# Shaping a minibinder against a bacterial glyoxylase-like hydrolase

The target was a bacterial glyoxylase-like metal-dependent hydrolase, a member of beta-lactamase superfamily II. Its binding site ran along a strand near the N-terminus and took in a neighbouring helix and several loops. The binder was a 66-residue helical miniprotein. All structures and binding outcomes here were predicted by computer, and none was measured.

Target sequence: MLSRKLPFYEIEDGIYEIDEFDCVSVFVIVGEKRALVVDTGTGIGDLKWIIEEKITDKPYDVVLTHNHGDHTGGAGFFDEVWIHAADMDWTGATAPSVEFRKDYAGIIRRRENKNYDYDVETDIRPWEKAPKLKKMTDGQVFDLGGRRVTAYHCPGHTAGEMVFIDDLTKTLLLGDACNCNLLLGRGFGKNPRDEIRIAREGLERLIAMRGQYERFYNAHHDFRGFGQTLYAEALEDAAGCYGSLLDGTAKFVEVPDSLFLDNPPKVAAEYGKVQVSYIDGRIDEV

Starting binder: SFEEVLELIYYIYKNLTFYMSRKDLKKYSKIVRKAQRNGKVSEEDVEELKEIYEEAMENFKSGKPN

The two are predicted to dock like this:
Amino acid sequence: MLSRKLPFYEIEDGIYEIDEFDCVSVFVIVGEKRALVVDTGTGIGDLKWIIEEKITDKPYDVVLTHNHGDHTGGAGFFDEVWIHAADMDWTGATAPSVEFRKDYAGIIRRRENKNYDYDVETDIRPWEKAPKLKKMTDGQVFDLGGRRVTAYHCPGHTAGEMVFIDDLTKTLLLGDACNCNLLLGRGFGKNPRDEIRIAREGLERLIAMRGQYERFYNAHHDFRGFGQTLYAEALEDAAGCYGSLLDGTAKFVEVPDSLFLDNPPKVAAEYGKVQVSYIDGRIDEV
Amino acid sequence: SFEEVLELIYYIYKNLTFYMSRKDLKKYSKIVRKAQRNGKVSEEDVEELKEIYEEAMENFKSGKPN
Repeated sequence: MLSRKLPFYEIEDGIYEIDEFDCVSVFVIVGEKRALVVDTGTGIGDLKWIIEEKITDKPYDVVLTHNHGDHTGGAGFFDEVWIHAADMDWTGATAPSVEFRKDYAGIIRRRENKNYDYDVETDIRPWEKAPKLKKMTDGQVFDLGGRRVTAYHCPGHTAGEMVFIDDLTKTLLLGDACNCNLLLGRGFGKNPRDEIRIAREGLERLIAMRGQYERFYNAHHDFRGFGQTLYAEALEDAAGCYGSLLDGTAKFVEVPDSLFLDNPPKVAAEYGKVQVSYIDGRIDEV
Repeated sequence: SFEEVLELIYYIYKNLTFYMSRKDLKKYSKIVRKAQRNGKVSEEDVEELKEIYEEAMENFKSGKPN
């Protein structure tokens, strides 16, 4: 039997954050008629049981913020999931192997030096079948009854990164579009400089929309506690970091490689509390 | 002390949320939001938090994650 010991609670009225053992947060937004599940984690334990037995009896849709395996790993619990077309990479970007999911969970457990109440060998299982992928578009509205959640395209971390705004609580869910340790992707623009410009424009759009949200949460706990909001300047710091790369004023620092512990330090551009690095490659060579 | 309240909140979060009823989870969640946003909670909130802890611990000891 899969572990059901995922911590969770209601972080905003009708919004729950489920802690997949510090690997990633899964959010559940509950309306009067339907719910919306944002991401699926690495796929550790019985996520579906938490949603259906502890959070809501209502029908729900499942949306993915992007195609990385720590967000798509539990998608095999569900018949269908929504994702942006730019992240519908059929070569397995949305269907991570059991081996990847075990390795990632192991890295997080060692990095956090915490003994989580799950067993890597029994709580991380292969999918019985792949979900149907449905295309999600910029500006798409999920009407849950008494609240509407709108998806917005915010490329940068991946080509198809989506963020979500709940109108009832004025809550923005960022996925990985902004973190203190912000990993910039590749391949969604004409060249690296164009990609940085595109990522900056996505964040500037969110900053311009400040009237639509009061608080925002990223998918990882790298500079916030569980259930705590991300700090107020985070979007401006991230956009400022991208801006400094574009205007040639970036301050470069070395940072630990938190995912590949034996790797040498990475190079990041630093602005405020945000550090931007590439997922692969060097940000100071752009 | 408020530090002891935060320690209890964190212990419940890590170990007991999946043993709580939906009703107690809502009460717990409101107390946590007060603590995080105001930097304090009332004596009534502390007593409610202790009751939630005791009920969740009873379910934990019995192996009933509801």

Each step made one or more substitutions in the running best, initially the starting binder.

## The second helix and its neighbours

The first step, Y28F, sharply impaired predicted binding. Both rings packed against the target's Y9, and the missing hydroxyl had made no apparent hydrogen bond to the target. Elsewhere, binder R37 lost a hydrogen bond and binder F18 gained one. These contacts did not explain so large a drop.

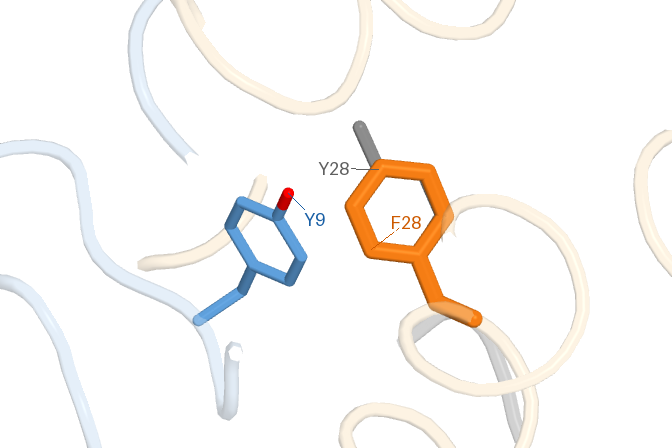
Y28F beside target Y9, with the old side chain in gray, the new one in orange and the target in blue. The close-ups each come from a single predicted structure, whose polar contacts are dashed; some don't hold up in repeat predictions, and the text doesn't count them.

The modelled affinity conferred by K26Y trailed far behind that of the running best. The lysine had formed a salt bridge with target E10, and with tyrosine the binder could not be placed reliably. A neutral ring was probably a poor partner for that carboxylate.

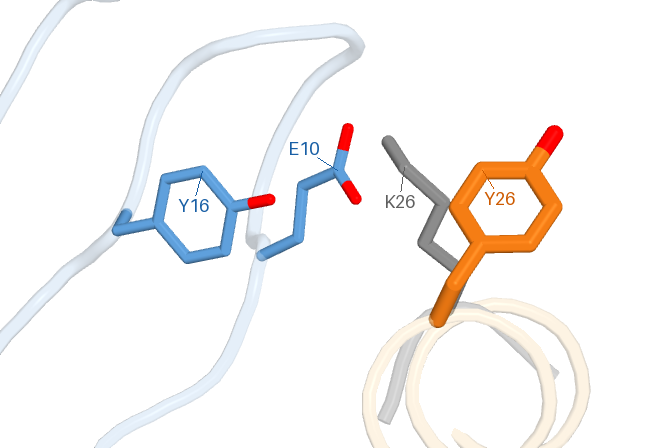
K26Y with target E10 and Y16.

After R22Y, predicted affinity was greatly reduced. The arginine had hydrogen-bonded to the backbone of target E53 and K54, rested against K54 and T56, and paired with D57. The tyrosine variant found no convincing pose, suggesting that this acidic spot needed a flexible, positive side chain.

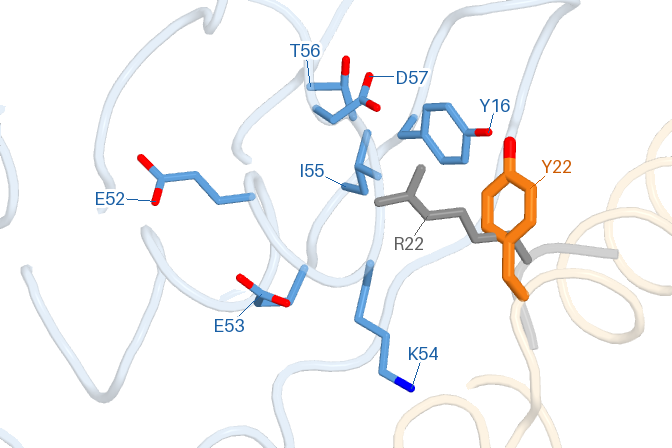
R22Y with target Y16 and E52 through D57.

With Y13M, R33A and Q36M together, computed binding went down steeply. Binder Y13 had packed on target P7, Y9 and F226 and hydrogen-bonded to D19. Binder R33 had engaged the target's E10 backbone and D13 carboxylate, while Q36 had hydrogen-bonded to target Y9. All three polar groups were removed and the pose became uncertain, but no single change could be blamed.

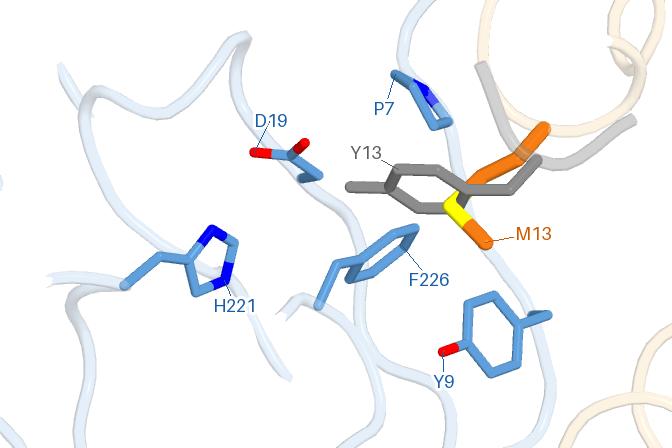
Y13M with target P7, Y9, D19, H221 and F226.

With the running best as the baseline, Y19F, R22P and Q36M lowered predicted affinity by a wide margin. Binder Y19 had only grazed target K5, and neither F19 nor P22 kept a stable contact. M36 lay against target G227 in place of the bond to Y9. Losing the arginine was a plausible cause, though it was not isolated.

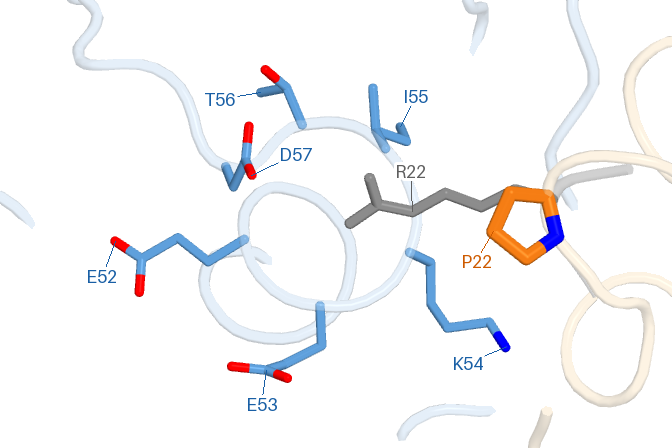
R22P with target E52 through D57.

The variant carrying R22I, Q36A and R37E was also predicted to sink far below the running best. Binder I22 touched only target Y16, and A36 sat against G227. Binder R37 had bonded to the target's I11 backbone and paired with E12, whereas glutamate made no lasting contact. Removing two positive charges and adding a negative one probably suited this acidic surface badly.

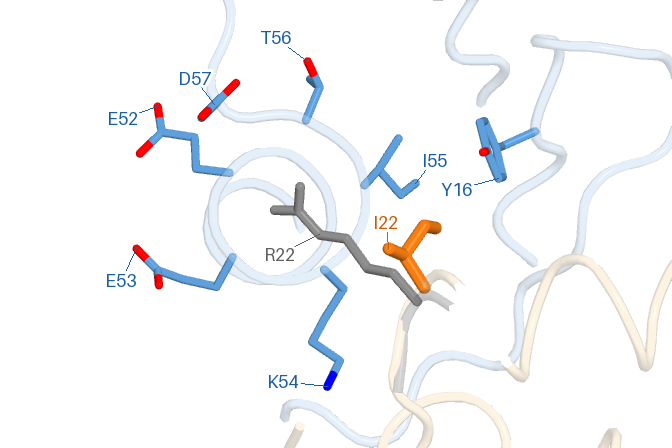
R22I with target Y16 and E52 through D57.

## The tail and the target's helix

Swapped into the running best, P65I boosted predicted binding and was carried forward. Both residues packed on target W49, but the branched isoleucine may have covered the indole better, or freed the tail to settle against it. Binder F18 also gained a backbone hydrogen bond to target K54.

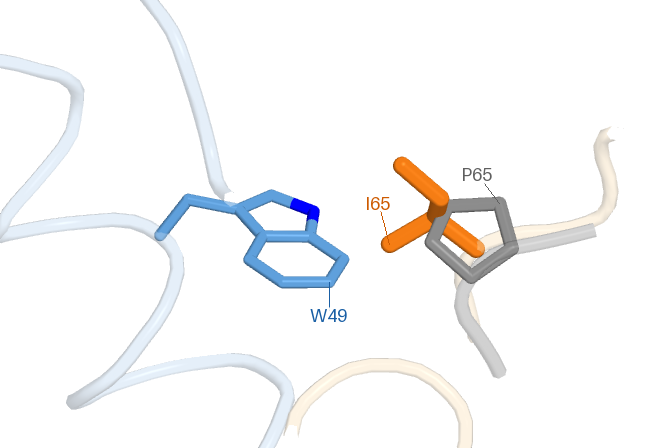
P65I against target W49.

The predicted affinity conferred by R22K roughly equalled that of the running best, so arginine stayed. Lysine kept only the packing on target K54, giving up the backbone hydrogen bonds and the D57 salt bridge. Given the earlier tyrosine, proline and isoleucine variants, a long, positive side chain seemed to matter more than those exact bonds.

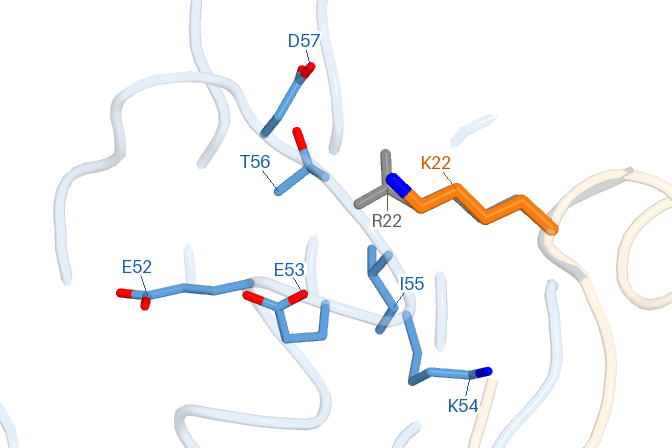
R22K with target E52 through D57.

## Along the target's strand

After L25I, modelled affinity was reduced. Leucine had nestled among the target's aromatic F8, Y9 and Y16, while isoleucine kept F8 and touched K54 instead of the tyrosines. Branching closer to the backbone apparently fitted this cluster less well.

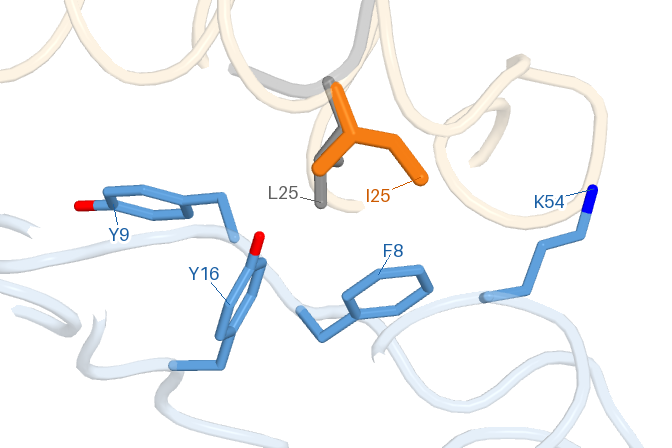
L25I with target F8, Y9, Y16 and K54.

With R37S, predicted binding stayed about where it was, and the change was not kept. Serine gave up the arginine's bonds to target I11, E12 and Y217, but also removed a positive charge near target R215. Those effects may have cancelled. Other binder contacts shifted from target F226 toward Y9.

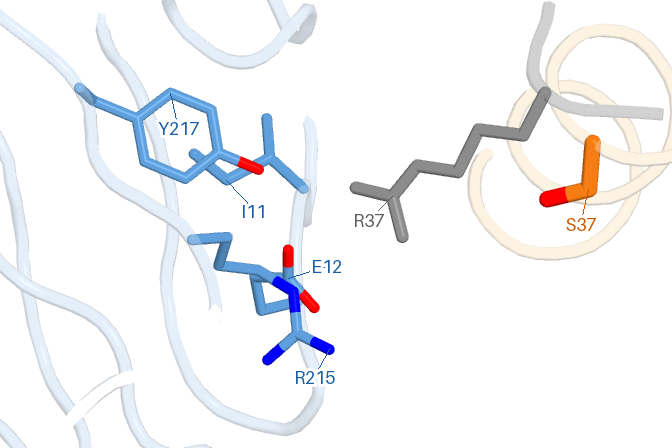
R37S with target I11, E12, R215 and Y217.

Relative to the running best, S29R lowered computed affinity drastically. The small serine had sat against target E10 and hydrogen-bonded to its backbone. With arginine, no dependable pose emerged. Despite the acids nearby, there was probably no room for it between the binder's helix and the target's strand.

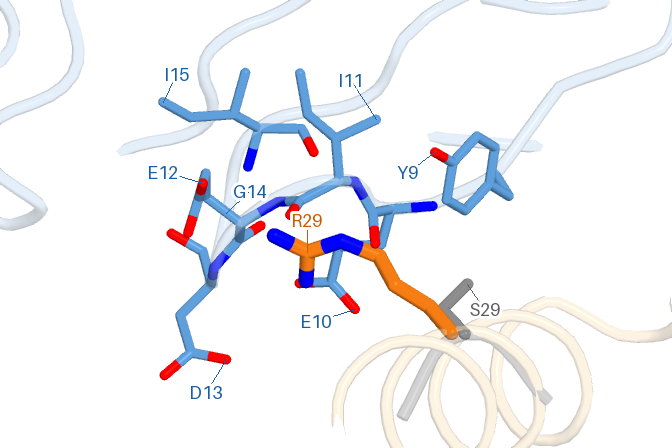
S29R, laid onto the earlier design's pose, with target Y9 through I15.

## The tail, the connecting loop and the first helix

The I65Y variant's affinity was predicted to rise above the running best, and it took over that role. Tyrosine still packed on target W49, plausibly offering the indole a broader surface than proline or isoleucine had. Binder contacts again moved from target F226 toward Y9, a shift that had brought no net gain with R37S.

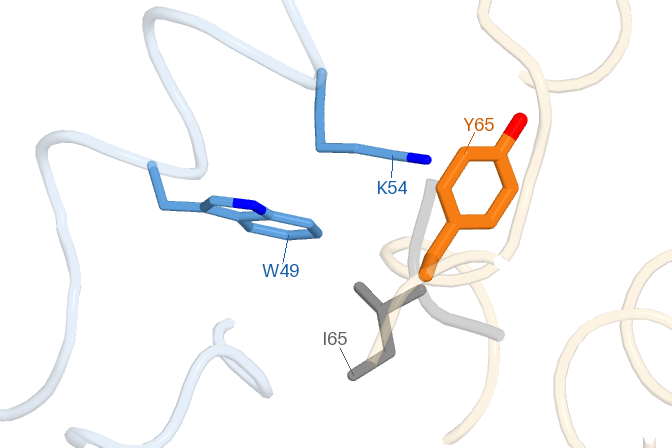
I65Y with target W49 and K54.

Swapped in next, K14T did not appreciably alter predicted binding and was set aside. Lysine had leaned on target Y116, and the shorter threonine merely brushed P7. The position seemed to contribute little.

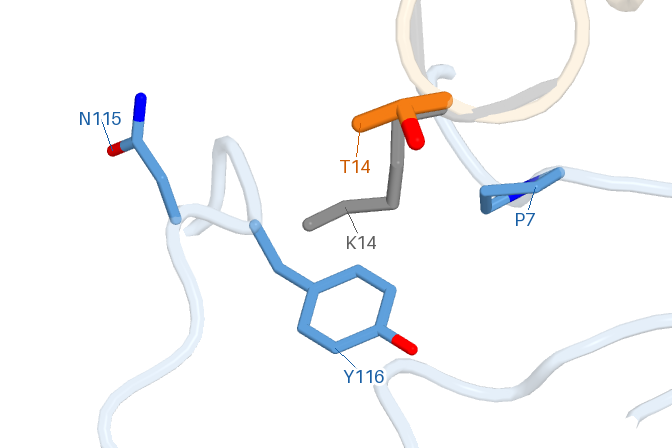
K14T with target P7, N115 and Y116.

The modelled affinity conferred by F18V, Q36Y and N66P exceeded that of the running best, and all three were kept. Binder F18 had lain on target K5, L6 and P7, whereas valine packed on W49 and K54 and hydrogen-bonded to K54 through its backbone. Position 36 traded hydrogen bonds to target Y9 and F226 for packing on F226 and G227. The backbone of position 66 switched its bond from target R4 to K54, and binder I9 and Y10 returned to F226. Better nonpolar coverage may have helped, but the credit could not be divided.

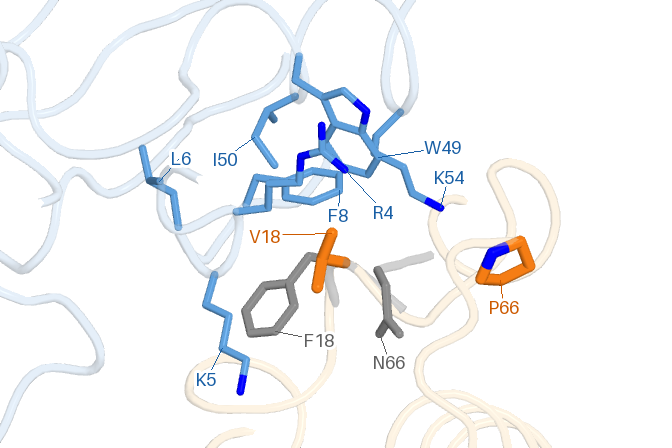
F18V and N66P with target R4, K5, L6, F8, W49, I50 and K54.

## Around the target's F226

After L25A, V32A and Y36L, predicted affinity was much reduced. Binder A25 kept target F8 but lost Y9 and Y16, and A32 kept Y9 but lost F226. Binder L36 still reached target F226 and G227. Shrinking three side chains at once probably left the aromatic surface underpacked.

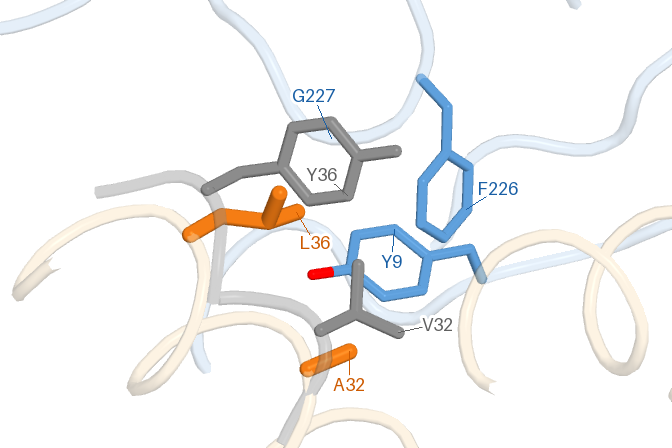
Y36L and V32A with target Y9, F226 and G227.

With Y10V, computed binding went down. The binder's tyrosine had packed on target F226, while valine, likely too short, made no persistent contact. Binder I9 also lost touch with that ring, and binder K14 came close to the like-charged target K114.

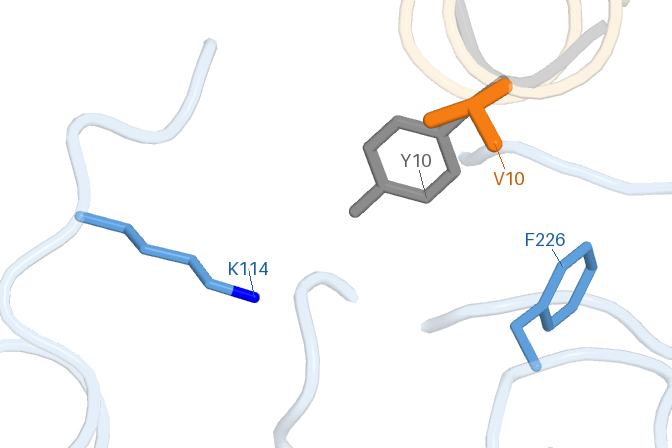
Y10V with target K114 and F226.

## What the target wanted

The best design overall carried F18V, Q36Y, P65Y and N66P. It had a confidently modelled interface and was predicted to bind far better than the starting binder.

Final binder: SFEEVLELIYYIYKNLTVYMSRKDLKKYSKIVRKAYRNGKVSEEDVEELKEIYEEAMENFKSGKYP

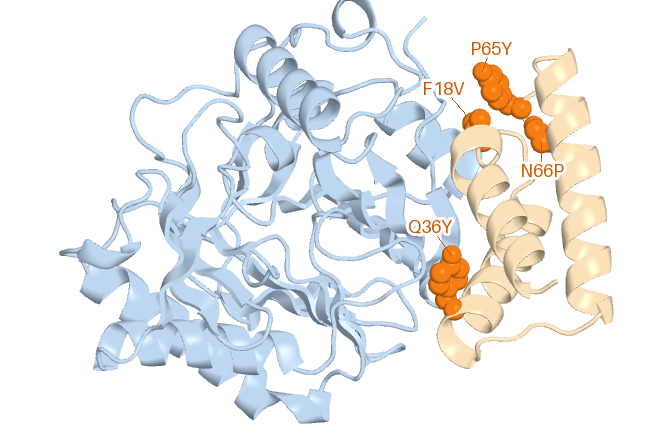
The final complex, with the target in pale blue, the binder in pale orange and side chains that differ from the start as orange spheres.

The predictions favored well-fitted packing on the target's aromatic residues: binder L25 among F8, Y9 and Y16, binder Y10 on F226, and binder Y65 on W49. Binder V18, Y36 and P66 were favored as a set. Binder Y13, V32 and R33 also carried contacts, though they were never changed alone.

On the acidic side, the models preferred arginine or lysine at binder position 22, lysine at 26 and a small serine at 29 against the target's strand. Binder positions 14 and 37 tolerated small polar residues. The changes to avoid were uncharged replacements at 22 or 26, bulk at 29, shorter or beta-branched side chains at 10 and 25, and, for reasons the contacts left unclear, removing the hydroxyl of binder Y28.